The target was the EthD domain-containing protein from Massarineae.

Target sequence: MVQALICLFSKRDDISFREFRDAMENRFVPLLEKLTGPLFPLTYTRRYIAQDGNDRERHRSGPLGLPSLVVGEADSITWDALVESTFEDDLHLQQFMAFINESEAAEELMECETSFSDSSKLRIIVMENNVSVNKTRGLKTWA

Starting binder sequence: DEIKKQVKKFDEELKKRIKKIEELHKGNDSKRADELRKEVREKYKELKELRKKDGDDPDIQIEIFILQLKIDWLLREFFYEIIQDEKKKKRR

Predicted structure:
């Protein structure tokens, strides 16, 4: 039933957005690939929130500058990157989660993650499979 | 049938990991680790209650799956807390 996770990462206040992105792409993702090997997700997609204004490279202490929202209040978004992990099935997802949460893997991953991310703001969301309805005469079961 | 076998397998692995945290908790005085251990026990109790409900209900099955993942994450936080606390003790 569940085939995807959405992870919402928040940048530490004491680094720039560029430093956050570089740490995730150049240190965290390669470490995750190395540690998990064949358990790595089928896809691991990172999406970073576009920064509002012309100061994307400045260092900041304290609250981040406003995200670039088309609709809604900027303070309703408290995260900086969305990561989607997709899996072959629930077993693959469960094996991945169990592995990265084992003491040795967890130690290495947590050390890396806390160096650039505020773990107190981390959100992990399970996604259900989408229900698909094909345009035909009559109801279709799940695809 | 295969799904039932996989669920049973995950439960056995979860029991092993919970038993391990009880062993690791011995001799550890971290207040944070103790809070995490208690939360794991509370959620595992909740998991057992959910398993007593109708196992053919897909909404209950999703709740069970999510609760297992929440417990997995709490165990991760516990292990990390124990490891960090042990590192501080060795430096002294």
């Amino acid at each position: 039933m569940v085939q995807a996770l959405i992870c919402l990462f928040s940048k530490r206040d004491d680094i720039s957005f560029r430093e956050f992105r570089d740490a995730m792409e150049n240190r965290f993702v390669p470490l995750l690939e190395k540690l998990t090997g064949p358990l790595f997700p089928l896809t691991y997609t990172r999406r970073y929130i576009a920064q509002d204004g012309n100061d994307r490279e400045r260092h900041r202490s304290g609250p981040l500058g406003l995200p670039s929202l088309v609709v809604g209040e900027a303070d309703s978004i408290t995260w900086d990157a969305l990561v989607e992990s997709t899996f072959e099935d629930d077993l693959h997802l469960q094996q991945f989660m169990a592995f990265i949460n084992e003491s040795e893997a967890a130690e290495e991953l947590m050390e890396c993650e806390t160096s650039f991310s505020d773990s107190s703001k981390l959100r992990i969301i399970v996604m259900e499979n989408n229900v698909s309805v094909n345009k035909t005469r009559g109801l279709k079961t799940w695809a | 049938d295969e799904i039932k076998k996989q669920v049973k397998k995950f439960d056995e692995e979860l029991k092993k990991r919970i038993k391990k945290i009880e062993e690791l908790h011995k001799g550890n005085d971290s207040k944070r680790a103790d809070e995490l251990r208690k939360e794991v026990r509370e959620k595992y109790k909740e998991l057992k209650e959910l398993r007593k409900k109708d196992g053919d209900d897909p909404d209950i099955q999703i709740e069970i799956f999510i609760l297992q993942l929440k417990i997995d994450w709490l165990l991760r936080e516990f292990f990390y807390e124990i490891i960090q606390d042990e590192k501080k003790k060795k430096r002294r």

All structures and binding outcomes here were predicted, with no experimental measurement behind them.

In round one, the binder mutations p.Phe10Leu and p.Gln68Arg improved predicted binding. The starting design had no reliable placement on the target. Now Leu10, on the binder's first helix, lay against target Gln94 and Gln95, while Arg68, on its third, hydrogen-bonded to Gln94. Either mutation could have been responsible, and the pair became the reference.

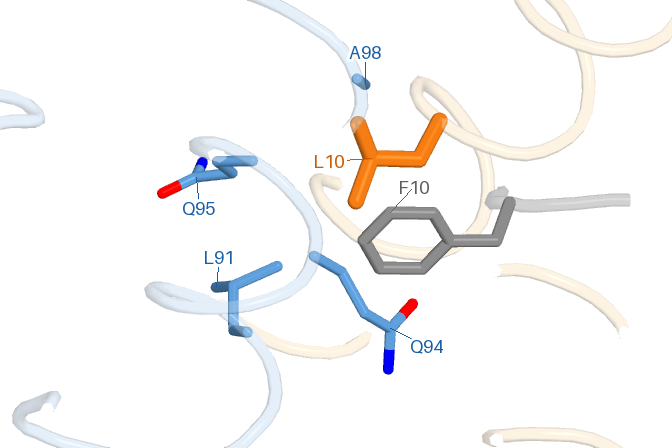
Binder mutation p.Phe10Leu near target Gln94 and Gln95, with the old side chain gray, the new one orange and target residues blue. Dashes in these pictures mark polar contacts in a single prediction; only those that persist from model to model count as bonds in the text.

Round two assessed p.Asp72Glu with p.Tyr80His, both on the third helix; the computed verdict was inconsequential. Glu72 kept target Ala98 but lost Asn101, while His80 kept target Met110 and added a hydrogen bond to Glu107. Binder Arg76 lost its salt bridge to target Glu113. Gains and losses may have cancelled, and the reference stayed.

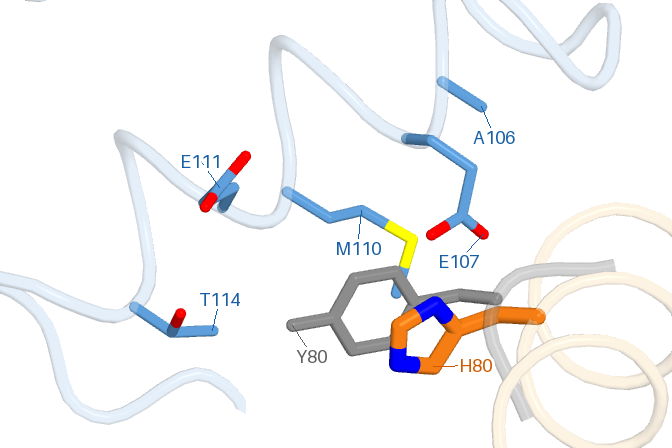
Mutation p.Tyr80His near target Glu107 and Met110.

Between the reference and round three's p.Leu69Met and p.Arg76Met variant, the better predicted binder was the reference, by far. The variant could not be placed reliably. On the third helix, Leu69 had covered target Leu93 and Met97, while Arg76 had hydrogen-bonded to target Asn101 and the Ile100 backbone and paired with Glu113. Methionine could replace none of those polar links.

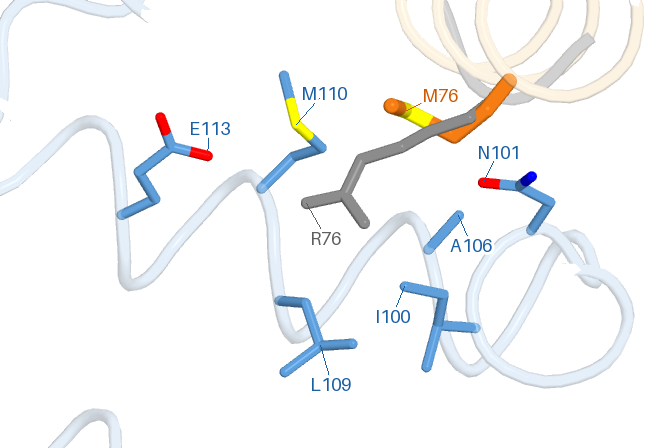
Mutation p.Arg76Met near target Ile100, Asn101 and Glu113.

In round four, p.Trp73Ser with p.Arg76Gln strongly disfavored modelled binding, again leaving the placement uncertain. Trp73, on the third helix, had rested against target Met97, Asn101, Leu122 and Ile124. Serine was probably too small and polar for that largely hydrophobic patch, and glutamine removed the charge facing target Glu113.

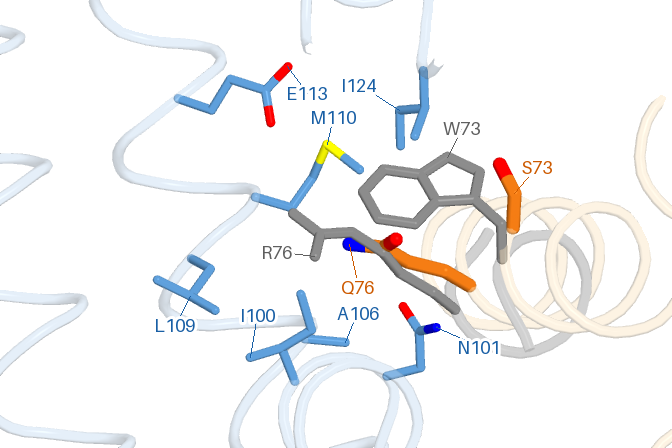
Mutations p.Arg76Gln and p.Trp73Ser near target Asn101, Glu113 and Ile124.

Round five's p.Leu10Gly, p.Leu69Ile and p.Asp72Tyr greatly weakened predicted binding, and no dependable complex emerged. Glycine removed the side chain that had met target Gln94 and Gln95, isoleucine changed the shape facing Leu93 and Met97, and tyrosine added bulk where aspartate had met Ala98 and Asn101. Their effects could not be separated.

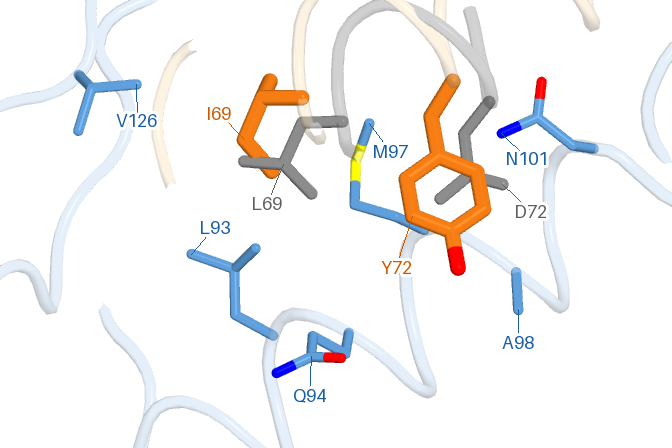
Mutations p.Leu69Ile and p.Asp72Tyr near target Leu93, Met97 and Asn101.

In round six, p.Phe65Met made the binder a better predicted partner and was carried forward. On the third helix, Phe65 had touched target Asp90, Leu93, Gln94 and Val126. Methionine kept Asp90 and Gln94, gave up the others and reached Val2. The contacts did not explain the gain, though a flexible chain may have fitted more easily than a ring.

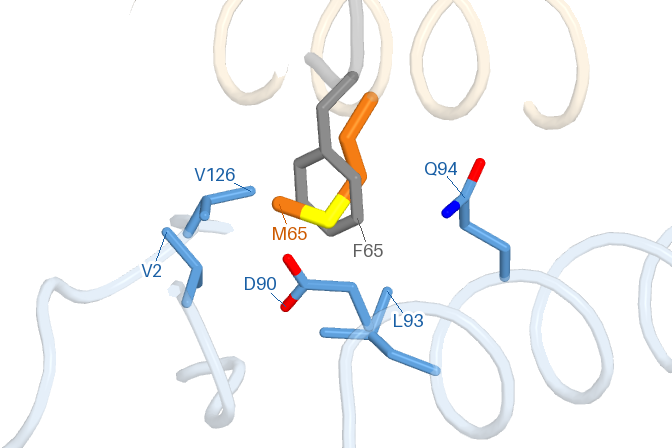
Mutation p.Phe65Met near target Val2, Asp90 and Gln94.

Round seven assessed p.Ile3Tyr with p.Asp72Tyr; the computed verdict was beneficial. Ile3, on the first helix, had made no lasting contact, whereas Tyr3 lay against target Asp90 and Leu91 and hydrogen-bonded to Asp90. Tyr72 added target Met97 to Ala98 and Asn101, its ring plausibly suiting that partly nonpolar surface better than a carboxylate. Both entered the reference, suggesting that Tyr72 alone had not caused round five's loss.

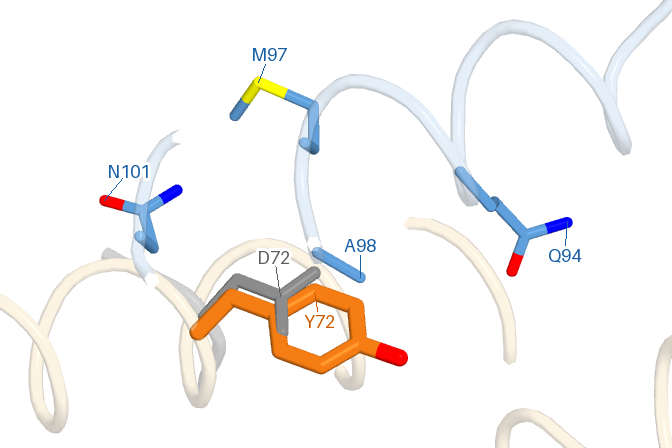
Mutation p.Asp72Tyr near target Met97, Ala98 and Asn101.

Between the reference and round eight's p.Leu10His variant, prediction heavily favored the reference. Histidine still touched target Gln95, as leucine had, but binder Tyr3 lost target Asp90 and binder Arg17 lost target Glu102. The rigid, polar ring may have shifted the first helix.

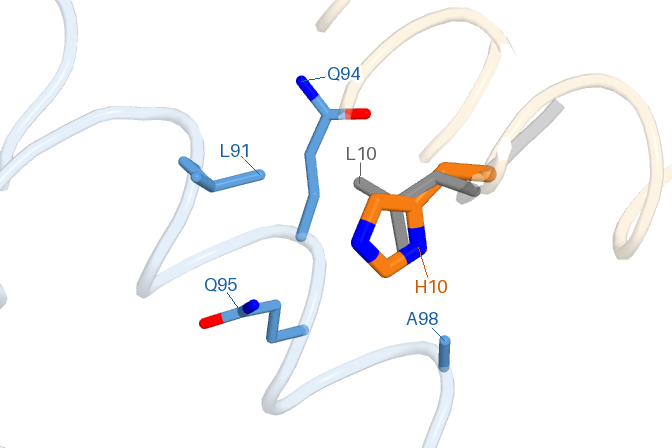
Mutation p.Leu10His near target Gln94 and Gln95.

In round nine, p.Tyr3Phe, p.Leu10Thr and p.Leu69Val together strongly disfavored modelled binding. Without a hydroxyl, Phe3 kept target Leu91 but lost the hydrogen bond to Asp90. Thr10 met target Gln94 instead of Gln95, and the shorter Val69 only grazed target Leu93, Gln94 and Met97, against which leucine had sat. Any of these could have contributed.

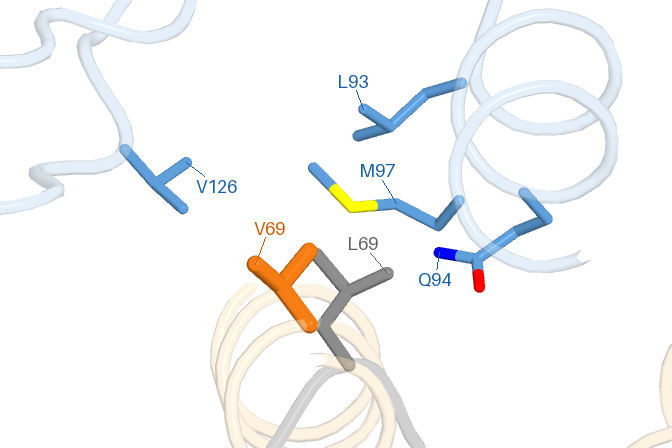
Mutation p.Leu69Val near target Leu93, Gln94 and Met97.

Round ten's p.Tyr3His and p.Tyr72Glu sharply weakened predicted binding. His3 preserved the hydrogen bond to target Asp90 and the contact with Leu91, but Glu72 lost target Met97 and Asn101, keeping only Ala98. That pointed toward the missing ring at binder position 72, without isolating it.

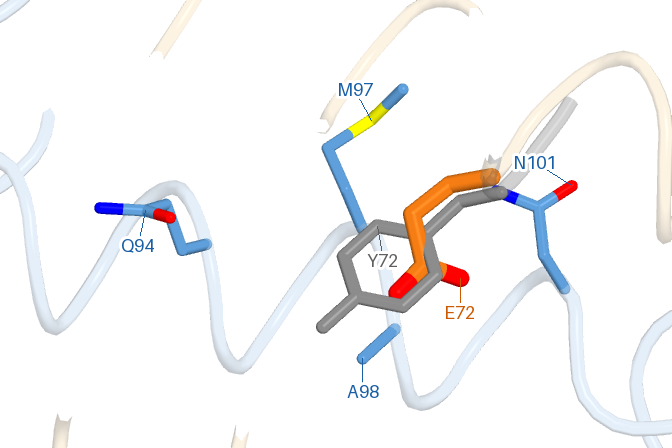
Mutation p.Tyr72Glu near target Met97, Ala98 and Asn101.

In round eleven, p.Arg76Glu alone made the binder a far worse predicted partner, with no trustworthy placement. Arginine had stretched along target Asn101, Ala106 and Met110, hydrogen-bonded to the Ile100 backbone and formed a salt bridge with Glu113. Glutamate probably repelled Glu113, besides having less reach.

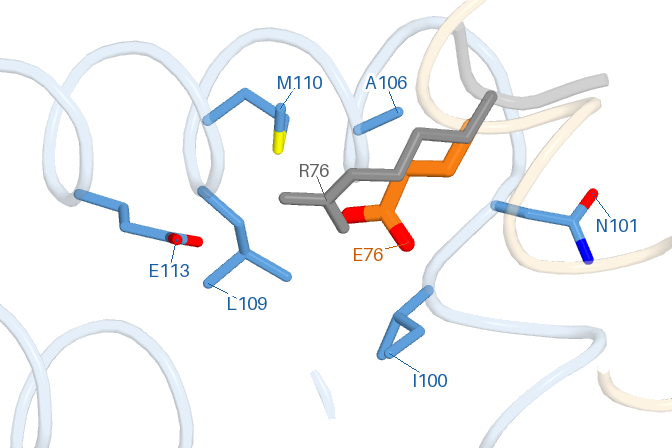
Mutation p.Arg76Glu near target Met110 and Glu113.

Round twelve assessed p.Leu69Ala with p.Tyr72Asn; the computed verdict was severely detrimental. Ala69 lost target Leu93 and Gln94 and merely brushed Met97, while Asn72 retained only target Asn101. Shrinking both side chains likely uncovered too much of the target helix around Met97.

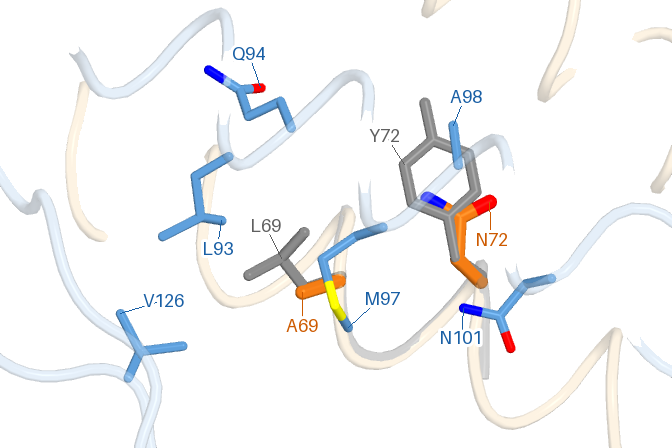
Mutations p.Tyr72Asn and p.Leu69Ala near target Leu93, Met97 and Asn101.

Between the reference and round thirteen's p.Trp73Met variant, the better predicted binder was the variant, which became the reference. Methionine kept target Met97 and Ile124 but gave up Asn101 and Leu122, and binder Arg76 lost its bond to the target backbone. These losses did not explain the improvement; perhaps the site needed hydrophobic cover without tryptophan's bulk.

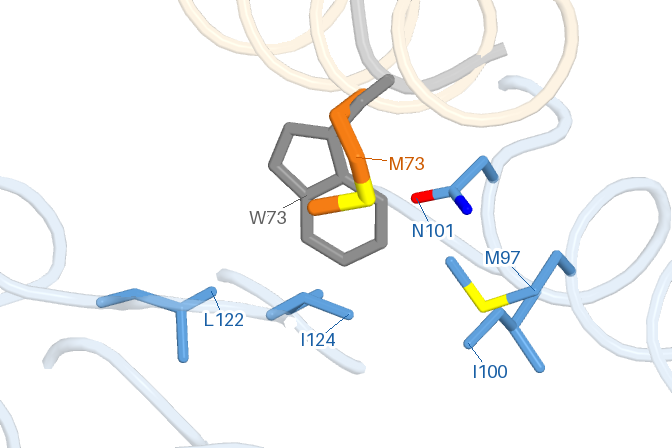
Mutation p.Trp73Met near target Met97 and Ile124.

In round fourteen, p.Arg76Gln with p.Gln84Lys strongly disfavored modelled binding. Gln76 hydrogen-bonded to target Asn101 and still touched Met110, but lost Ala106 and the Glu113 salt bridge. Further along the third helix, Gln84 had hydrogen-bonded to target Glu111, whereas lysine found no lasting partner despite its complementary charge.

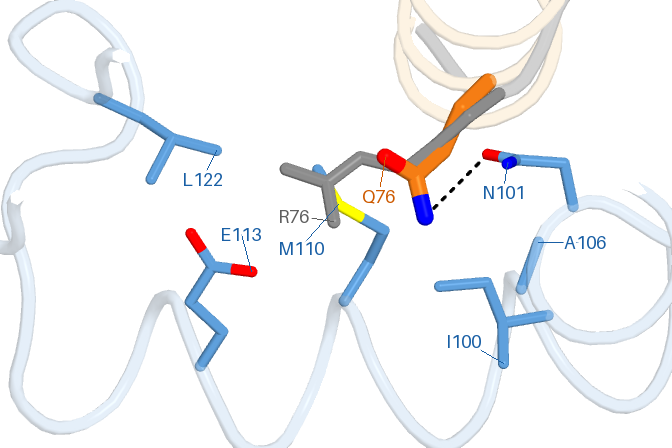
Mutation p.Arg76Gln near target Asn101, Met110 and Glu113.

Round fifteen's p.Leu10Ser and p.Tyr80Arg greatly weakened predicted binding. Leucine had lain against target Gln94 and Gln95, but serine only skimmed Leu91 and Gln94. Arg80 kept target Met110 and lost tyrosine's contact with Glu111. As with Lys84, a positive charge near this acidic stretch did not yield a salt bridge.

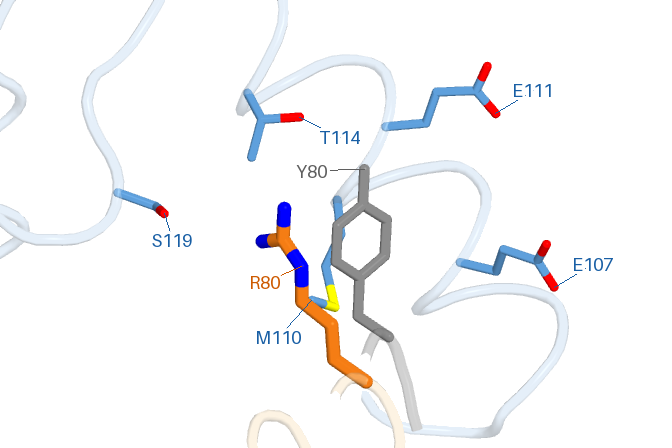
Mutation p.Tyr80Arg near target Met110 and Glu111.

In round sixteen, p.Val7Ile, p.Leu24Met and p.Ile83Ala made the binder a better predicted partner, and all were kept. On the first helix, Ile7 brushed target Gln94 as well as the Leu91 that valine had grazed, and position 24 still had no lasting target contact. On the third, Ala83 touched target Glu107, as isoleucine had. New contacts arose elsewhere: binder Lys20 hydrogen-bonded to target Ser103, binder Tyr80 did so to target Thr114, and binder Phe79 met target Glu102. The helices may have settled differently, but no single mutation could take the credit.

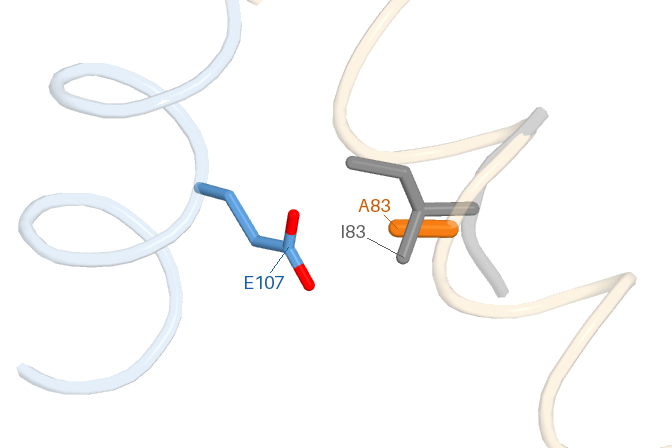
Mutation p.Ile83Ala beside target Glu107.

That variant was the best overall, with a confidently modelled interface and far better predicted binding than the start.

Final binder sequence: DEYKKQIKKLDEELKKRIKKIEEMHKGNDSKRADELRKEVREKYKELKELRKKDGDDPDIQIEIMILRLKIYMLLREFFYEIAQDEKKKKRR

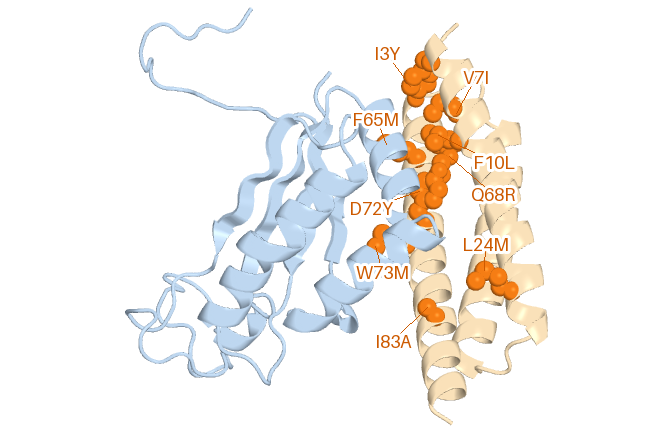
The final complex, with the target pale blue, the binder pale orange and side chains differing from the start as orange spheres.

The predictions favored a binder that laid its first and third helices along the target's mostly helical surface from Asp90 to Thr114. On the first helix, they favored Tyr3, which offered a hydrogen-bond donor to target Asp90 and a ring to Leu91, and the aliphatic Leu10 beside target Gln94 and Gln95. Binder Arg17 and Lys20 added hydrogen bonds to the target's Ala98 backbone and Ser103.

On the third helix, they favored flexible methionines at 65 and 73 over the original aromatics, with Leu69, Tyr72 and Met73 surrounding target Met97 and Arg68 bonding to target Gln94. Position 76 appeared to need a long, positive side chain to reach target Glu113, since every variant lacking that arginine fared far worse. Beyond it, binder Tyr80 engaged target Met110 and Thr114, and binder Lys87 paired with target Glu111.

The clearest things to avoid in the binder, by prediction, were glutamate at 76 and histidine at 10, each tested alone. Small residues at 10, any replacement tried for Leu69, serine at 73, polar substitutes for Tyr72 and added positive charge at 80 or 84 also appeared in much poorer designs, but only alongside other mutations, so their individual costs remained uncertain.